Interviewer: The target is a 5'-deoxynucleotidase from Euryarchaeota: MKELLLEALKLKSLPRTGWIRAGIENPESVAAHSWGVAWLCMILCPKELNKLKVLEMALIHDLAEVRIGDITPYDGIDVAEKHKMESAAFVEMTEPLYNRQHLRNLWNEQSAEADFVKQMDKLDMALQAQEYGGLEEFIDSALQVLINPVHRELARP

The starting minibinder is: GEEEEEEEEGREEHQELKAEAYAMALEIVKKHEAGELTEEDVRDQQKKFREFMEEVKKNPILNDEQKEFLDKLAAFYAPNLKLYMKRLQ

Backbone model:
Amino acid sequence: MKELLLEALKLKSLPRTGWIRAGIENPESVAAHSWGVAWLCMILCPKELNKLKVLEMALIHDLAEVRIGDITPYDGIDVAEKHKMESAAFVEMTEPLYNRQHLRNLWNEQSAEADFVKQMDKLDMALQAQEYGGLEEFIDSALQVLINPVHRELARP
Amino acid sequence: GEEEEEEEEGREEHQELKAEAYAMALEIVKKHEAGELTEEDVRDQQKKFREFMEEVKKNPILNDEQKEFLDKLAAFYAPNLKLYMKRLQ
Repeated sequence: MKELLLEALKLKSLPRTGWIRAGIENPESVAAHSWGVAWLCMILCPKELNKLKVLEMALIHDLAEVRIGDITPYDGIDVAEKHKMESAAFVEMTEPLYNRQHLRNLWNEQSAEADFVKQMDKLDMALQAQEYGGLEEFIDSALQVLINPVHRELARP
Repeated sequence: GEEEEEEEEGREEHQELKAEAYAMALEIVKKHEAGELTEEDVRDQQKKFREFMEEVKKNPILNDEQKEFLDKLAAFYAPNLKLYMKRLQ
């Protein structure tokens, strides 16, 4: 239990790989990003979705990165293999937790809530890119995924 | 095994259909942003989404959870299309 809690909290000091590769000197941590996603989820979640579930998903969505790192498209690993690596790490990390089954159910869920969190993940990236400045490729990437016109307007400088 | 292969095939089909639904949604929002969206575009898109969901319901590779997700995704798009139609009128 305690060892996992300490390991998970290392996300607070794990920098986002995409920002490092873009040359950002003091990039946000994975934990800061996860907080940003949860914040956007809290503000923008439609009434039809389960807000508690969405917030829980946002908090755990990058948990496995503490073990496997922030794998990017440039690492040469396809999406399905990345997901398998992340899922295996997530199962191992959650094994000592009392609520492991709940967390694993959230991790594997293919639902509208999960998709909304992925939309907020892209919006957080676009907003952070605007804050750093000069990162149009990240904003353009988000606009390939964001489908809500309000979110797309927020994603643009 | 055979069960794992079927789940993998279903996951792959689900992702492809999800990508198709998102592409349809992106098409409409991009036309709107370009000032090119017409009432006919919105009506055609409403028809495309209805036909898409009918094919999803009949898809034998998808499990019930995957079909429910795609149904909910389409239900989120319908209010947006209604809003666009109202603004165009």

Designer: All structures and binding effects here are computed rather than measured, and may be mistaken.

Interviewer: What does V29A do in the first round?

Designer: Predicted binding is improved. The starting binder has no reliable placement on the target, so there are no old contacts to compare. With the mutation, A29 in the binder's first helix rests against target R152. The smaller side chain may let that helix settle closer. V29A becomes the running best.

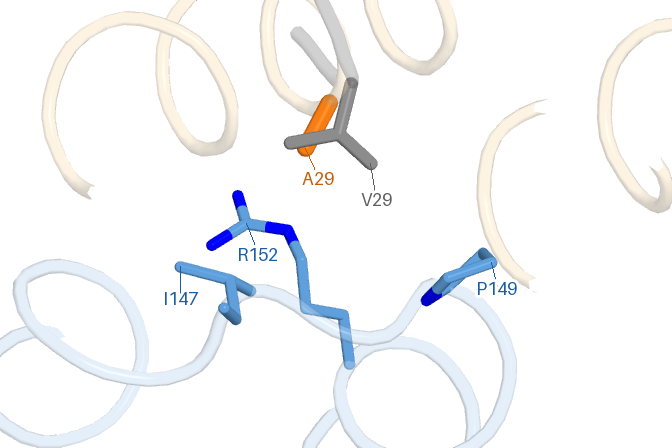
V29A with target I147, P149 and R152, showing the old side chain in gray, the new one in orange and target residues in blue. Here and below, any dashes link polar atoms that lie close in one sampled model; the description keeps to bonds found in a majority of the models.

Interviewer: And K30W, next door?

Designer: Predicted binding is essentially unchanged. Lysine hydrogen-bonds to target Q144, whereas tryptophan only grazes target L143 and R152. That hydrogen bond seems dispensable, and the large ring adds little. K30 stays.

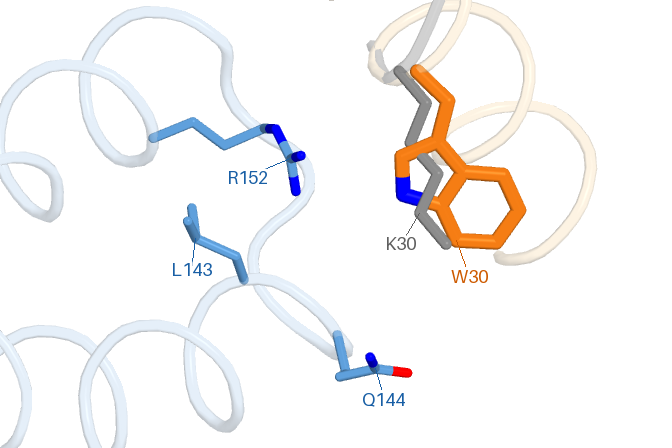
K30W with target L143, Q144 and R152.

Interviewer: What about F69H, in the binder's third helix?

Designer: Predicted affinity increases. Phenylalanine lies against target S111, A112 and D115, a largely polar patch. Histidine packs against target Q110 and S111 and hydrogen-bonds to D115 and the Q110 backbone, so a polar ring probably suits this surface better. Binder Y22 also switches its hydrogen bond from target D115 to the V145 backbone. F69H is carried forward.

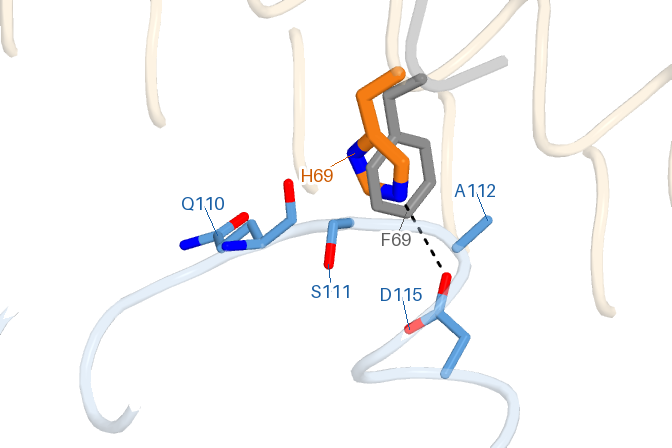
F69H with target Q110, S111, A112 and D115.

Interviewer: How does E33Y fare?

Designer: It scores far below the running best. This first-helix glutamate forms salt bridges with target R152 and R156. Tyrosine packs against target L143 and R152 but has no negative charge to offer the arginines, which likely explains the drop. Hydrogen bonds from binder K30 to target Q144 and binder H69 to target D115 also disappear. E33 stays.

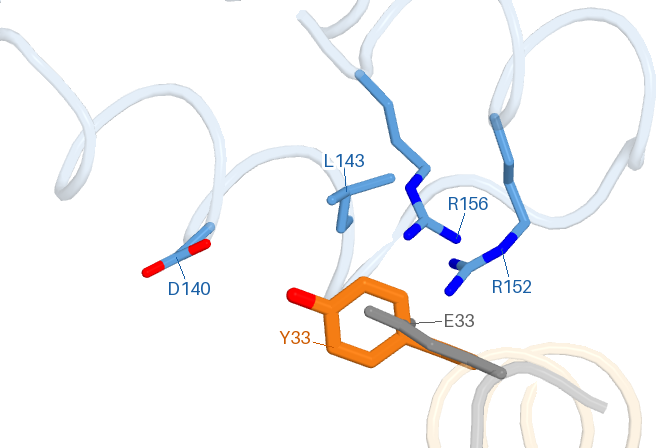
E33Y with target D140, L143, R152 and R156.

Interviewer: What happens with N80V?

Designer: The modelled interaction is about as strong as before. In the third helix, asparagine both packs against and hydrogen-bonds to target N148, while valine only packs. Binder L73 also loses touch with target D115. The hydrogen bond appears to add little, but the mutation is not adopted.

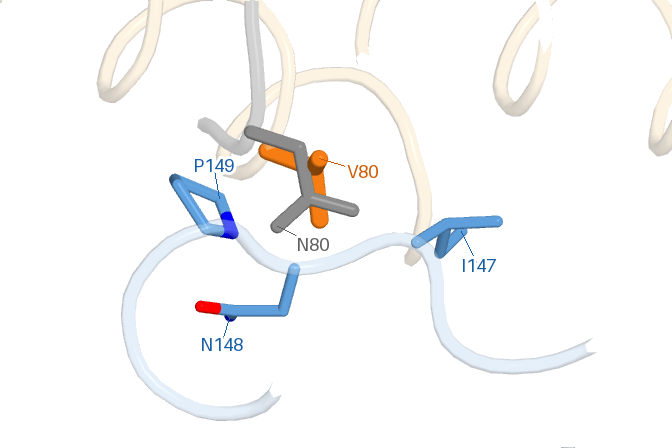
N80V with target I147, N148 and P149.

Interviewer: And F76Y, one turn back along that helix?

Designer: Predicted binding is stronger. Phenylalanine sits among target P46, L49 and F116, and tyrosine contacts P46 and I147. The ring remains in hydrophobic surroundings, but its new hydroxyl shows no hydrogen bond, and binder Y22 lets go of target V145. The contacts don't explain the gain. F76Y joins the running best.

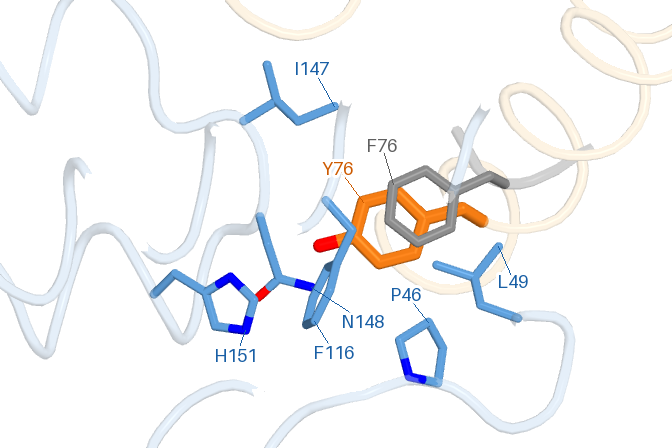
F76Y with target P46, L49, F116, I147, N148 and H151.

Interviewer: What comes of K72H?

Designer: Predicted affinity decreases sharply. This third-helix lysine packs against target A112 and forms a salt bridge with target E113. Histidine, shorter and mostly uncharged, just brushes A112. New packing elsewhere, including binder Y77 against target I147, apparently cannot replace the charge pair. K72 stays.

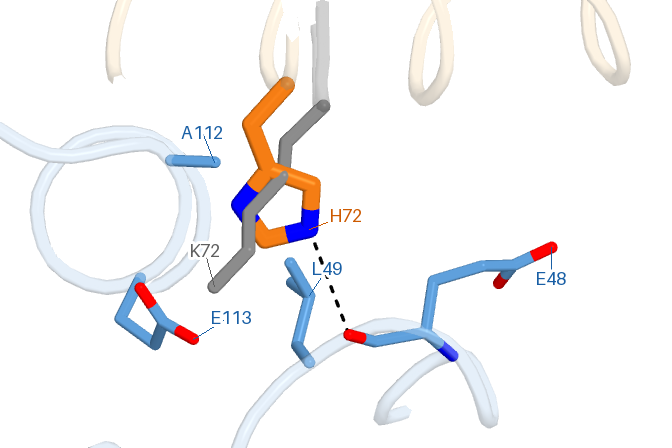
K72H with target E48, L49, A112 and E113.

Interviewer: How about K18R/R87Y together?

Designer: The modelled interaction gets weaker. In the first helix, R18 keeps the lysine's salt bridge to target D115 and adds packing against target Q110, though it lies near the positive target K118. In the third, Y87 trades a salt bridge with target E153 for packing against target P149. That lost bridge is a plausible cause, but this round cannot separate the mutations. Neither is kept.

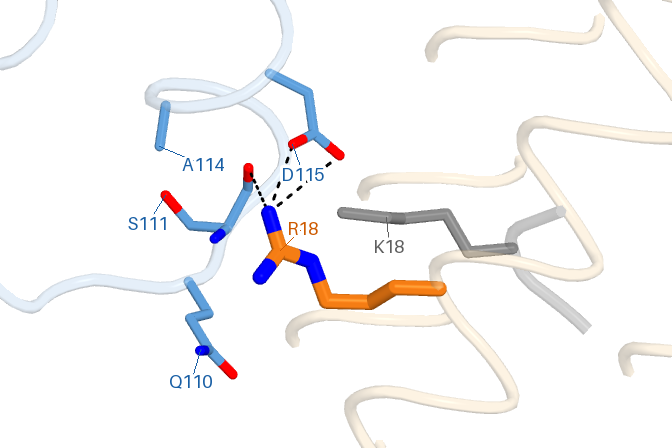
K18R with target Q110, S111, A114 and D115.

Interviewer: And K18R/A25M?

Designer: This pair scores above the running best. R18 again pairs with target D115 and reaches target Q110. In the same helix, M25 touches target I147 as alanine does, perhaps covering it more fully. Binder Y22 regains its hydrogen bond to the target V145 backbone, while binder H69 loses its bond to D115. Both mutations are carried forward, with the credit still undivided.

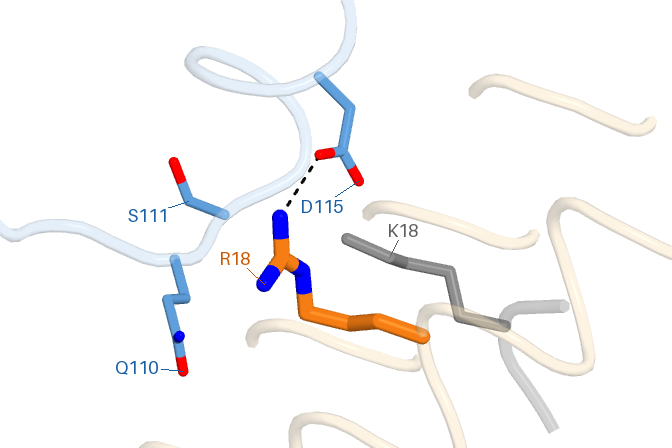
K18R with target Q110, S111 and D115.

Interviewer: What does reversing one of them, with R18K, do?

Designer: Predicted binding is greatly reduced. Lysine still forms the salt bridge with target D115, but loses the packing against target Q110 and sits near the like charge of target K118. With M25 held constant, this isolates the arginine's value. Its broad, flat tip may be what lets it engage both D115 and Q110. R18 stays.

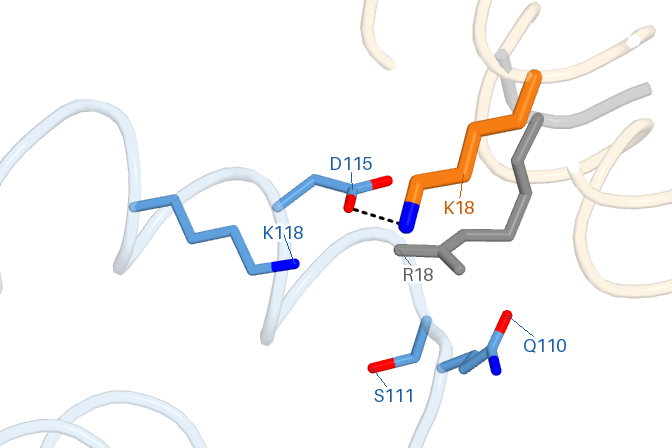
R18K with target Q110, S111, D115 and K118.

Interviewer: What is the result of Y22A/R87I?

Designer: Predicted affinity decreases. Binder Y22 hydrogen-bonds to the target V145 backbone and packs against I147, which alanine scarcely reaches. Binder I87 keeps the arginine's contact with target P149 but loses the salt bridge to E153. Either loss could be responsible, although both pairs that replace R87 fare worse. The running best stands.

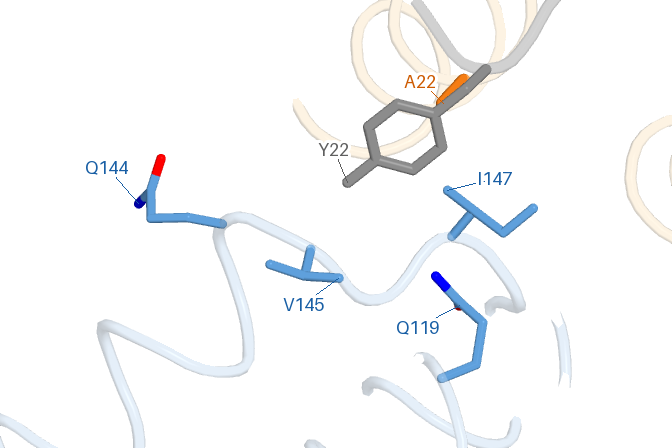
Y22A with target Q119, Q144, V145 and I147.

Interviewer: And R18S?

Designer: Predicted binding is weaker. Serine makes no lasting target contact, giving up both D115 and Q110. The drop is smaller than with lysine, so charge alone cannot explain this position. New hydrogen bonds, from binder H14 to target Q110 and binder Y77 to target D115, may soften the loss. Arginine remains.

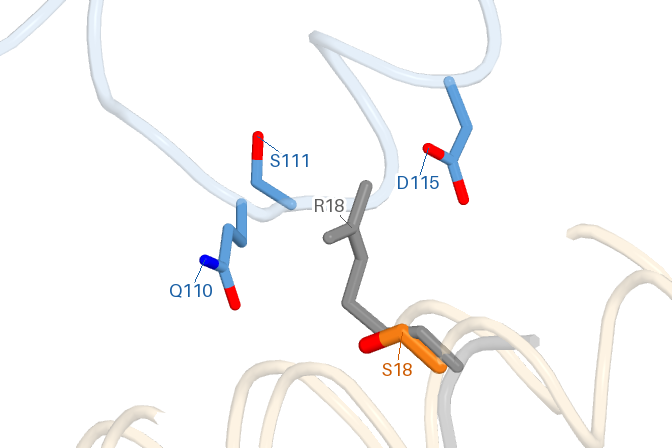
R18S with target Q110, S111 and D115.

Interviewer: How does M25W do?

Designer: It scores below the running best. Both side chains pack against target I147, but with tryptophan, binder R18 loses target Q110, binder Y22 loses its hydrogen bond to target V145, and binder Y76 leaves target L49. The rigid ring may displace contacts that flexible methionine accommodates. M25 stays.

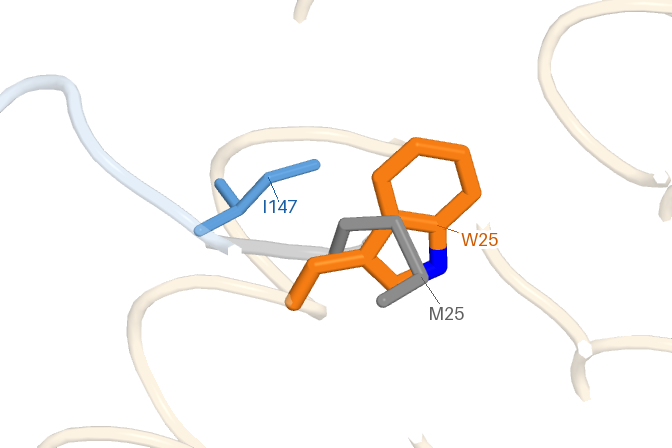
M25W with target I147.

Interviewer: What does N80V do on the present running best?

Designer: Here the modelled interaction gets stronger. Valine again drops the hydrogen bond to target N148 and keeps the packing. This time, binder L26 gains contact with target V145, and binder A29 with target I147. The mutations adopted since the earlier attempt may allow a closer fit, so a neutral result in one setting need not hold in another. N80V is kept.

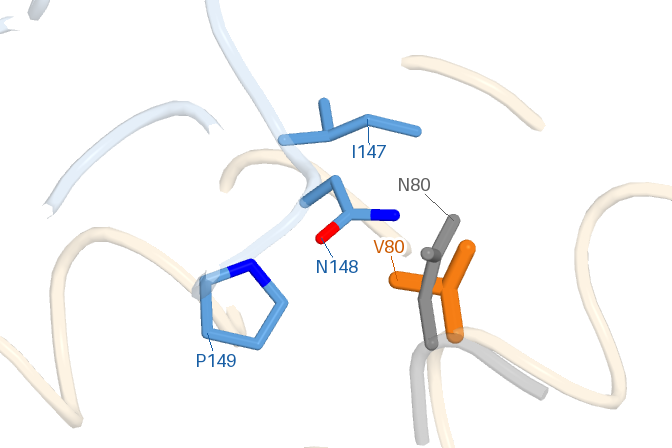
N80V with target I147, N148 and P149.

Interviewer: And H14Y?

Designer: Predicted affinity stays about level. Both rings pack against target Q110 from the first helix, and tyrosine adds a hydrogen bond to its backbone. That bond brings no clear benefit, so H14 stays.

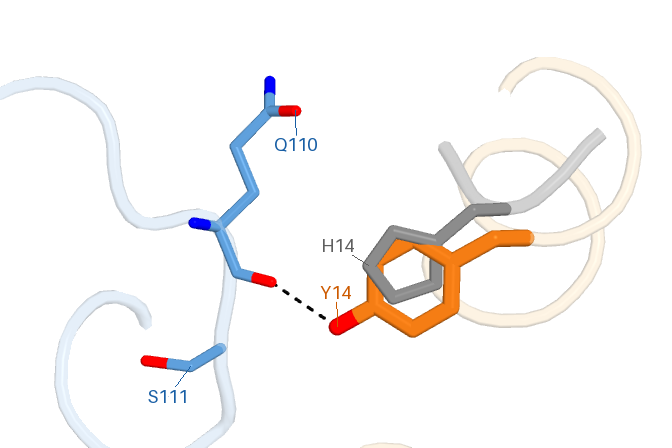
H14Y with target Q110 and S111.

Interviewer: Which design comes out best overall?

Designer: The one carrying K18R/A25M/V29A/F69H/F76Y/N80V, which scores far above the start and has a confidently predicted interface: GEEEEEEEEGREEHQELRAEAYAMMLEIAKKHEAGELTEEDVRDQQKKFREFMEEVKKNPILNDEQKEHLDKLAAYYAPVLKLYMKRLQ

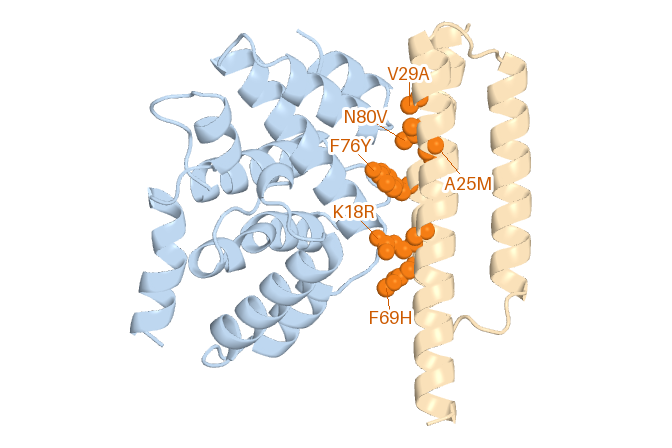
The whole final complex, with the target in pale blue, the binder in pale orange and side chains that differ from the start as orange spheres.

Interviewer: What does this target want from a binder?

Designer: The predictions favor two helices bearing complementary charges around a hydrophobic patch. Binder E33 pairs with target R152 and R156, and binder K72 with target E113. Binder R18 spans target D115 and Q110, and is preferred even though it too ends up near target K118. Binder R87, facing target E153, looks worth keeping, though it is never changed alone.

Around target I147, they favor flexible M25 and small A29 on the binder, alongside Y22, which also bonds to the target V145 backbone. Binder Y76 settles among target P46, L49, A112 and F116, binder V80 rests on target N148, and the polar ring of binder H69 meets the target Q110 backbone. Binder positions 14 and 30 appear more tolerant.

The predictions argue against trading salt bridges for rings, putting lysine or serine at binder position 18, and enlarging binder position 25 to tryptophan.